Student: The target is a bacterial HTH hxlR-type domain-containing protein.

Target sequence: MKEAVKCSLESVLQMIAGKWKMIIIWHLGSGKKRYGELKKLIPNVNEKMLISSLRELEADMLIVRKAYTNIPPKVEYSLSRQGKSLSPLICALNTWGKKHL

Starting nanobody sequence: EVQLLESGGGEVQPGGSLRLSCAASGFTFSSNLLHWYRQAPGKQREWVSTIQTDGRAGYASSVKGRFTISRDNAKNTLYLQMSSLRAEDTAVYYCAKRSGLGVKPGGGYYWGQGTLVTVKP

Predicted structure:
Amino acid sequence: MKEAVKCSLESVLQMIAGKWKMIIIWHLGSGKKRYGELKKLIPNVNEKMLISSLRELEADMLIVRKAYTNIPPKVEYSLSRQGKSLSPLICALNTWGKKHL
Amino acid sequence: EVQLLESGGGEVQPGGSLRLSCAASGFTFSSNLLHWYRQAPGKQREWVSTIQTDGRAGYASSVKGRFTISRDNAKNTLYLQMSSLRAEDTAVYYCAKRSGLGVKPGGGYYWGQGTLVTVKP
């Protein structure tokens, strides 16, 4: 029981902290998206930061990257099971911000 | 200070196996996600595997089914058991931990020095 609680918030912040990660997860809450769709939805992110954020989210097992063998190649991003469980919390943060900020 | 020290690399024939180790210090090992990355000559560093604090593991598609990540929290040691090795697995392998908030802009990683794995054709 103590093991499940200790450092949990720090671990969560390690996975989702950064300028763009929570925004990416929030947009993926409505379903899978291609790279270009995410860039359009987040116009202020530069390409390097979007790519690095997506790679880190994948390495932290919060999103799934699926590459198709189509021509031209298609890459889609979606929330993992764990990422889906975070989506409502991130939505609640957005709602709180609208109300209090 | 965070320290990550990889070992266990070497030369191996295709189809062979190696076990990599990463000795960690300077942070609460059991409370951190830990990662393996690799960098082949002339290529960008790529994600290989991650183990969460509860032991759940994720793998890049290129290594799934062949590599197994594990951790020993009592020894502060991360492992990567590699089997069915292929020439394309030749790379320097890095142990990694994400840095804390505000340590690096954009959320970086602490990296070890790396250990070379060579799969001879």
């Amino acid at each position: 029981m103590k093991e499940a609680v200790k450092c949990s918030l720090e671990s969560v912040l390690q996975m989702i902290a950064g300028k763009w990660k929570m925004i990416i997860i929030w947009h993926l809450g409505s379903g899978k998206k291609r790279y270009g769709e995410l860039k359009k939805l987040i116009p202020n992110v530069n390409e390097k930061m979007l790519i690095s954020s997506l790679r880190e989210l994948e390495a932290d097992m919060l999103i799934v990257r699926k590459a198709y063998t189509n021509i031209p190649p298609k890459v889609e991003y979606s929330l993992s099971r764990q990422g889906k469980s975070l989506s409502p919390l991130i939505c609640a943060l957005n709602t709180w911000g609208k109300k209090h900020l | 200070e965070v320290q990550l020290l990889e070992s266990g690399g070497g030369e191996v024939q295709p189809g062979g196996s190696l076990r990599l180790s990463c000795a960690a210090s300077g942070f609460t090992f059991s409370s951190n996600l830990l990662h393996w990355y690799r960098q082949a000559p002339g290529k960008q560093r790529e994600w290989v595997s991650t183990i969460q604090t509860d032991g759940r593991a994720g793998y890049a598609s290129s290594v799934k089914g062949r590599f197994t990540i594990s951790r020993d929290n009592a020894k502060n040691t991360l492992y990567l058991q590699m089997s069915s090795l292929r020439a394309e697995d030749t790379a320097v392998y890095y142990c990694a931990k994400r840095s804390g908030l505000g340590v690096k802009p954009g959320g970086g990683y602490y990296w070890g020095q790396g250990t070379l794995v060579t799969v001879k054709p």

All structures and outcomes here are computed predictions, with no binding measurements behind them.

What happens with Ser31→Glu/Arg98→Leu/Tyr109→Arg in the binder?

Tutor: This candidate is expected to reduce affinity sharply. In the starting binder, Ser31 in CDR1 has a backbone hydrogen bond with target Ser11. In CDR3, Arg98 forms salt bridges with target Glu56 and Asp60, while Tyr109 grazes target Glu56 and Ala59. The candidate cannot be placed reliably on the target, and this result alone cannot apportion the blame.

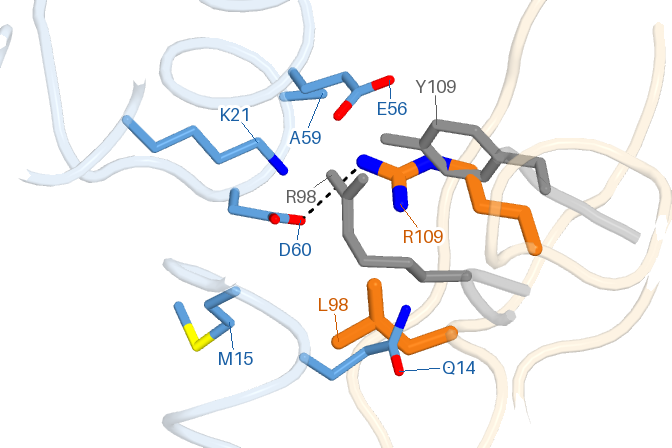
Arg98→Leu/Tyr109→Arg, with old side chains gray, new ones orange, and target residues including Glu56, Ala59 and Asp60 blue. Only one of the repeated predictions is pictured each time, with dashes for its possible hydrogen bonds; the discussion ignores those that don't recur across predictions.

Student: What about Lys97→Gln in CDR3?

Tutor: It is computed to be about neutral. Both side chains only brush target Gln14, so there seems little to gain or lose. The starting design remains the current lead.

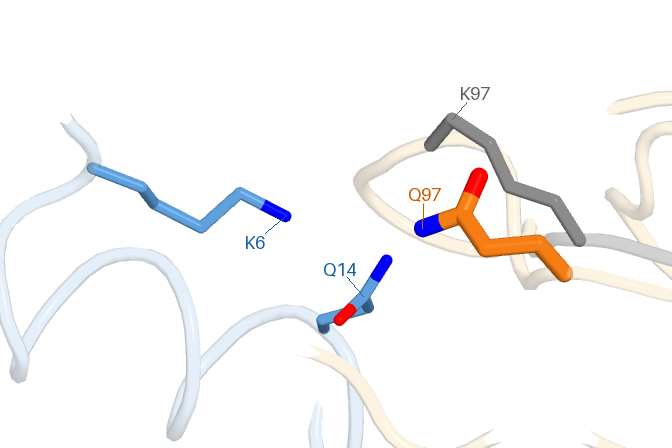
Lys97→Gln beside target Lys6 and Gln14.

Student: And Arg98→Leu by itself?

Tutor: Even alone, it is computed to be strongly unfavorable. Besides its salt bridges, the arginine rests against target Gln14 and hydrogen-bonds to its backbone. Leucine offers neither charge nor a side-chain hydrogen bond, and no dependable complex emerges. Pairing with the acidic patch apparently outweighs any repulsion from nearby target Lys21.

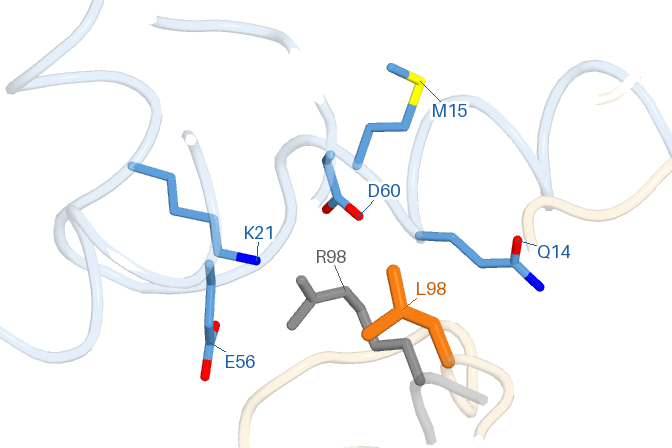
Arg98→Leu among target Gln14, Lys21, Glu56 and Asp60.

Student: How does Gly100→Arg in CDR3 fare?

Tutor: It is expected to enhance affinity, and becomes the current lead. Glycine has no lasting contact, whereas arginine forms a salt bridge with target Glu10, makes a backbone hydrogen bond with Glu3, and lies against Glu3, Ala4 and Lys6. Its length and positive charge probably suit this partly acidic surface.

The binder also shifts. Its Glu1 and Gly26 pair backbone to backbone with target Met1 and Glu3, respectively, and its Lys97 gains a salt bridge to target Glu3. In exchange, binder Ser31, Asn32 and Leu33 lose their respective contacts with target Ser11, Gln14 and Met15.

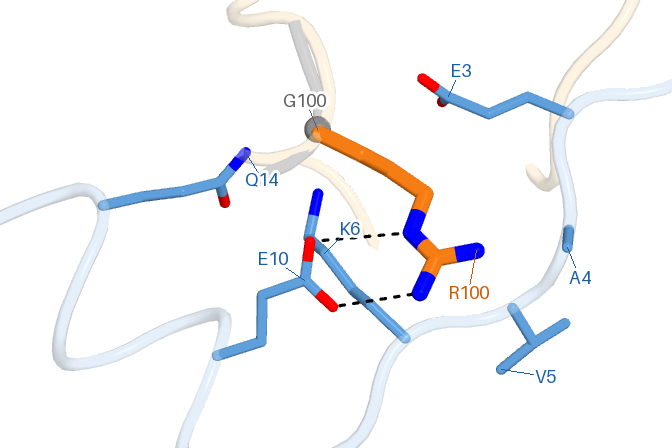
Gly100→Arg near target Glu3, Ala4, Lys6 and Glu10, with the old binder superimposed on the new pose.

Student: What does Ser99→Asn do next door?

Tutor: This substitution is computed to be unfavorable. Serine has a backbone hydrogen bond with target Gln14, while asparagine holds no steady contact. The backbone pairing with target Met1 and Glu3 also goes, as does a hydrogen bond from binder Gln44 to target Arg55. A larger side chain may fit this loop poorly.

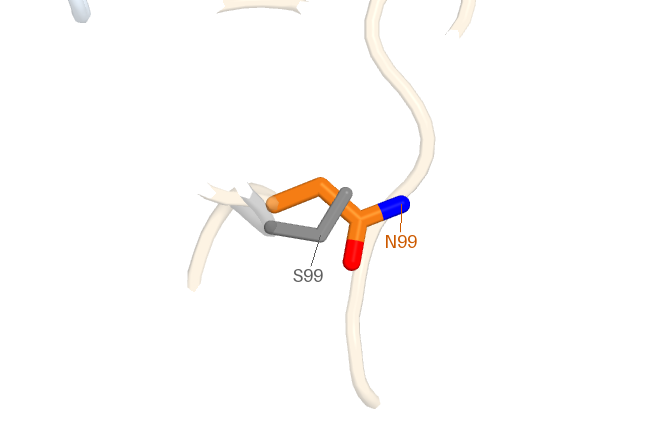
Ser99→Asn, with the old binder superimposed on the new pose and no target residue close enough to draw.

Student: How about Arg98→Tyr?

Tutor: Affinity is expected to fall steeply. Tyrosine can donate a hydrogen bond, but cannot replace the salt bridges to target Glu56 and Asp60, and the candidate has no trustworthy placement. Together with the leucine result, this suggests that bulk cannot stand in for positive charge here.

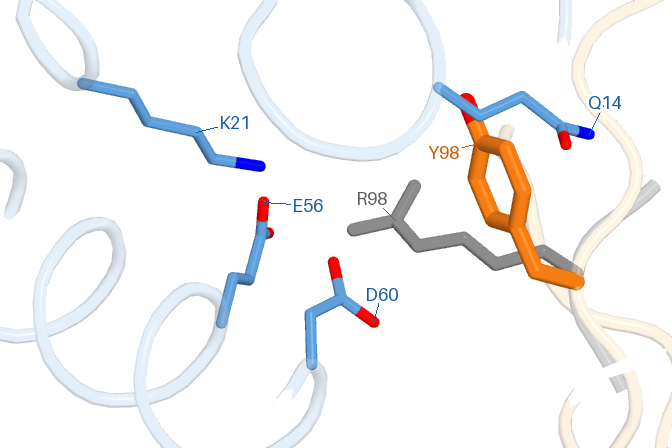
Arg98→Tyr overlaid on the earlier pose, with target Gln14, Lys21, Glu56 and Asp60.

Student: And Phe27→Arg in CDR1?

Tutor: That is computed to be highly unfavorable. Phenylalanine only skims target Lys2 and Glu3, so its contacts hardly explain why the candidate finds no convincing pose. The ring may support the shape of CDR1 from within.

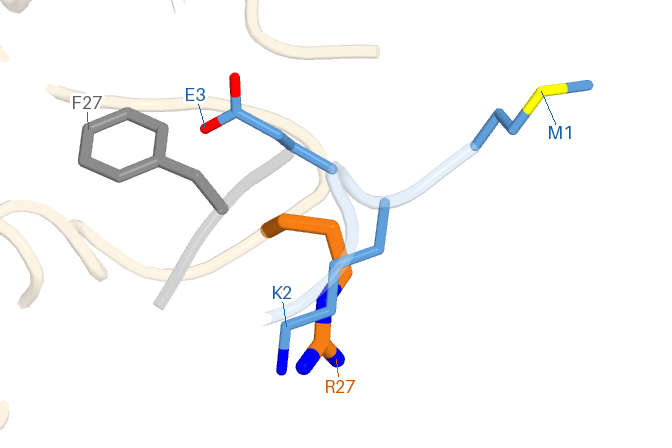
Phe27→Arg overlaid on the earlier pose, with target Met1, Lys2 and Glu3.

Student: What comes of Leu101→Ala in CDR3?

Tutor: A large reduction in affinity is expected. In the current lead, leucine nestles against target Glu10 and Gln14 and has a backbone hydrogen bond with Glu10. With alanine, the binding arrangement becomes uncertain, perhaps because a methyl group is too small to cover that surface and steady the loop.

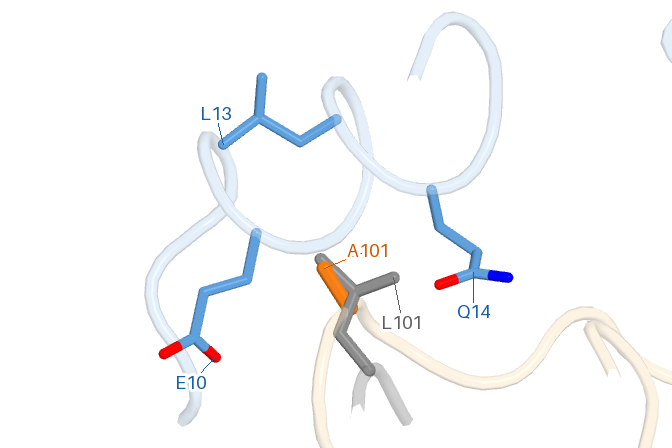
Leu101→Ala beside target Glu10, Leu13 and Gln14.

Student: What about Gln52→Asn/Gly58→Arg/Arg100→Gly?

Tutor: The combination is computed to be very unfavorable, with no reliable pose. In CDR2, Gln52 lies against target Met61 and hydrogen-bonds to target Gln82, while Gly58 grazes that methionine. Removing binder Arg100 forfeits the salt bridge to target Glu10. Yet the starting design docks with glycine there, so the CDR2 pair probably adds to the damage.

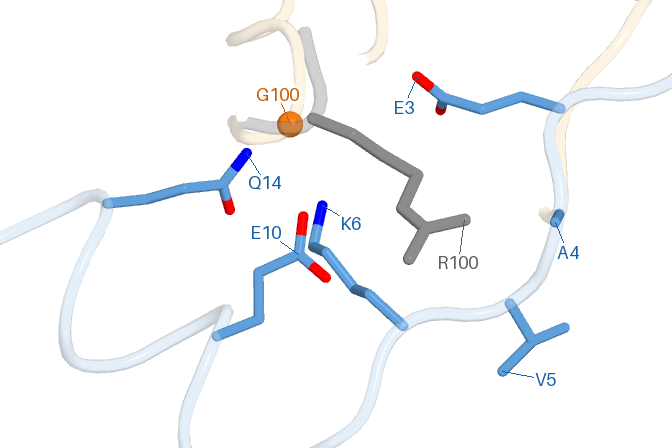
Arg100→Gly overlaid on the earlier pose, with target Glu3, Ala4, Lys6 and Glu10.

Student: How does Ser99→Asp compare with the current lead?

Tutor: It is expected to reduce affinity. Like asparagine, aspartate loses the backbone hydrogen bond with target Gln14. The binder shifts, giving up its backbone pairing with target Met1 and Glu3 and the salt bridge from its own Lys97. Since neutral asparagine also does poorly, size or shape is a likelier cause than charge alone.

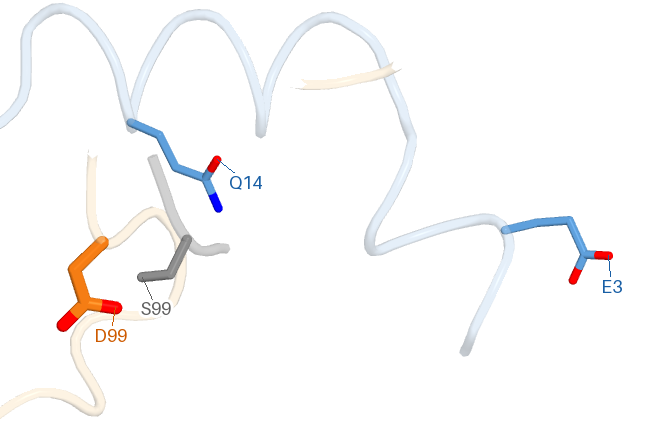
Ser99→Asp near target Glu3 and Gln14.

Student: And Thr50→Phe/Gln52→Leu/Ala57→Trp, all in CDR2?

Tutor: Together they are expected to reduce affinity greatly. Binder Thr50 hydrogen-bonds to the backbone of target Ala59, and binder Gln52 to target Gln82. Both sit against target Met61, which binder Ala57 scarcely reaches. The replacements leave no credible complex, possibly through crowding and lost hydrogen bonds, though their effects cannot be separated here.

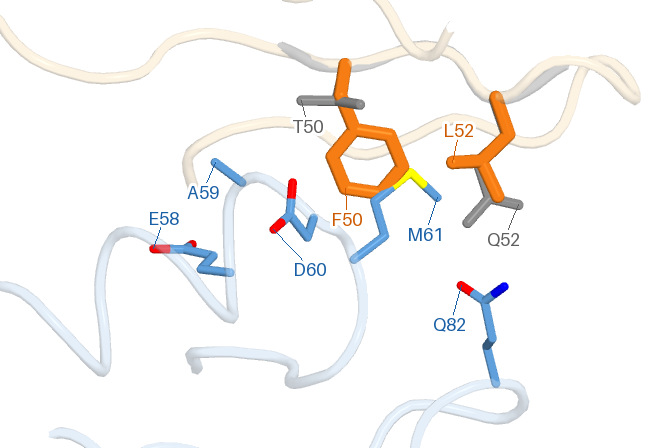
Thr50→Phe/Gln52→Leu overlaid on the earlier pose, with target Ala59, Met61 and Gln82.

Student: What does Ser99→Gly do?

Tutor: Glycine is computed to be favorable, and joins Arg100 in the current lead. The backbone hydrogen bond with target Gln14 persists, and no new contact explains the gain. Considering asparagine and aspartate too, the loop may prefer minimal bulk or the backbone angles that glycine allows.

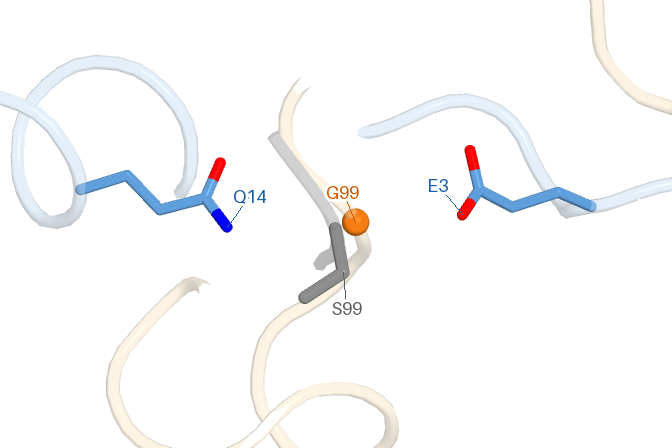
Ser99→Gly near target Glu3 and Gln14.

Student: What about Thr50→Phe alone?

Tutor: It is computed to be severely unfavorable. Phenylalanine lacks the hydroxyl that can bond to the backbone of target Ala59, and its ring may be too large beside target Met61. No reliable pose remains, so this substitution could account for the CDR2 triple's result, though that does not clear the other two.

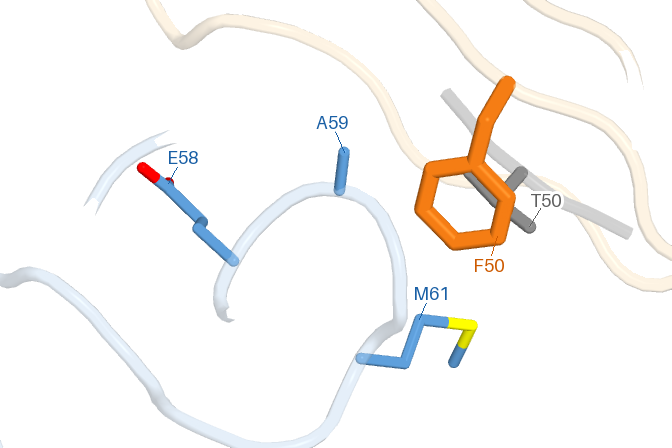
Thr50→Phe beside target Glu58, Ala59 and Met61.

Student: How does Gly26→Glu/Leu33→Ile/His35→Val in CDR1 fare?

Tutor: This candidate is expected to enhance affinity, and all three substitutions enter the current lead. Binder Glu26 keeps the backbone pairing with target Glu3. Position 33 has no steady contact before or after, and Val35 drops histidine's faint touch on target Ala59 and Asp60. Elsewhere, binder Arg56 gains a hydrogen bond to target Gln82. The benefit may be indirect, and no single substitution can take the credit.

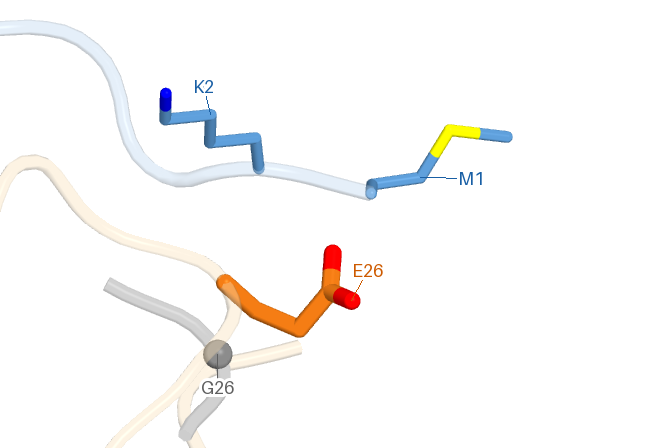
Gly26→Glu near target Met1 and Lys2.

Student: And Glu26→Asn/Thr28→Ile/Ala57→Trp?

Tutor: Those are expected to reduce affinity substantially. Binder Asn26 loses the backbone pairing with target Glu3, and binder Glu1 loses its own with target Met1. Ile28 rests on target Val5 as threonine does, and position 57 still only grazes target Met61. A loosened hold on the target's N-terminus is a plausible cause, but the responsible substitution is unclear.

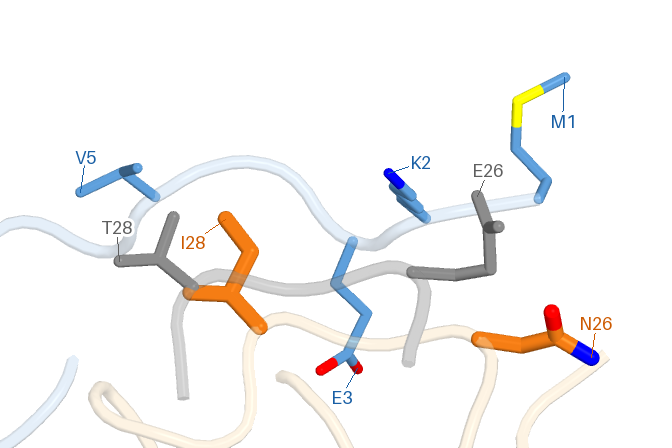
Glu26→Asn/Thr28→Ile with target Met1, Lys2, Glu3 and Val5.

Student: What does Phe27→Arg do in the current lead?

Tutor: Here too it is computed to be strongly unfavorable. Phenylalanine's light touch on target Lys2 and Glu3 disappears, and the binder moves. Its Tyr37, Leu101 and Tyr109 gain contacts with target Arg55, Leu13 and Asp60, respectively, but its Glu1, Val2 and Glu26 lose their hold on target Met1 and Glu3. This fits the idea that the ring positions its neighbors.

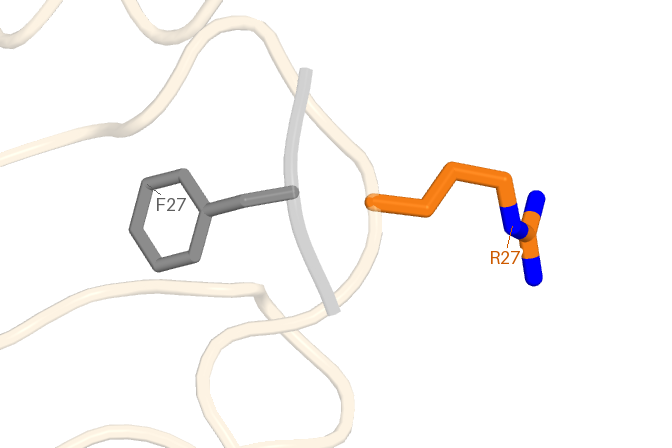
Phe27→Arg, with the old binder superimposed on the new pose and no target residue within drawing range.

Student: Which design ranks highest overall?

Tutor: The one carrying Gly26→Glu/Leu33→Ile/His35→Val/Ser99→Gly/Gly100→Arg. It is computed to be far more favorable than the start, with moderate confidence in its predicted interface.

Final sequence: EVQLLESGGGEVQPGGSLRLSCAASEFTFSSNILVWYRQAPGKQREWVSTIQTDGRAGYASSVKGRFTISRDNAKNTLYLQMSSLRAEDTAVYYCAKRGRLGVKPGGGYYWGQGTLVTVKP

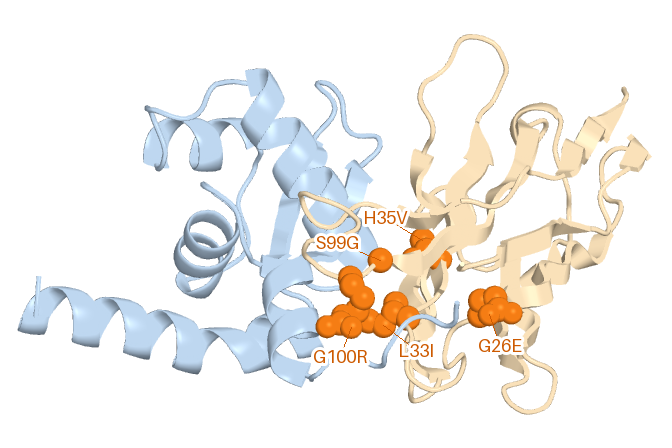
The whole final complex, with the target pale blue, the binder pale orange and side chains that differ from the start as orange spheres.

Student: So what does this target want from a binder?

Tutor: The predictions favor a CDR3 with arginines at 98 and 100, facing target Asp60 and Glu10, a glycine between them, and leucine at 101 against target Glu10 and Gln14. In CDR2, they favor small, polar Thr50 beside target Ala59 and Met61. The best design also has Gln52 and Arg56 bonding to target Gln82, and framework Trp47 against target Glu58 and Ala59, though no candidate isolates these.

The higher-ranked designs pair their backbone at positions 1 and 26 with the target's N-terminus and keep aromatic Phe27. The predictions disfavor uncharged replacements at 98, asparagine or aspartate at 99, alanine at 101, a bulky ring at 50 and arginine at 27.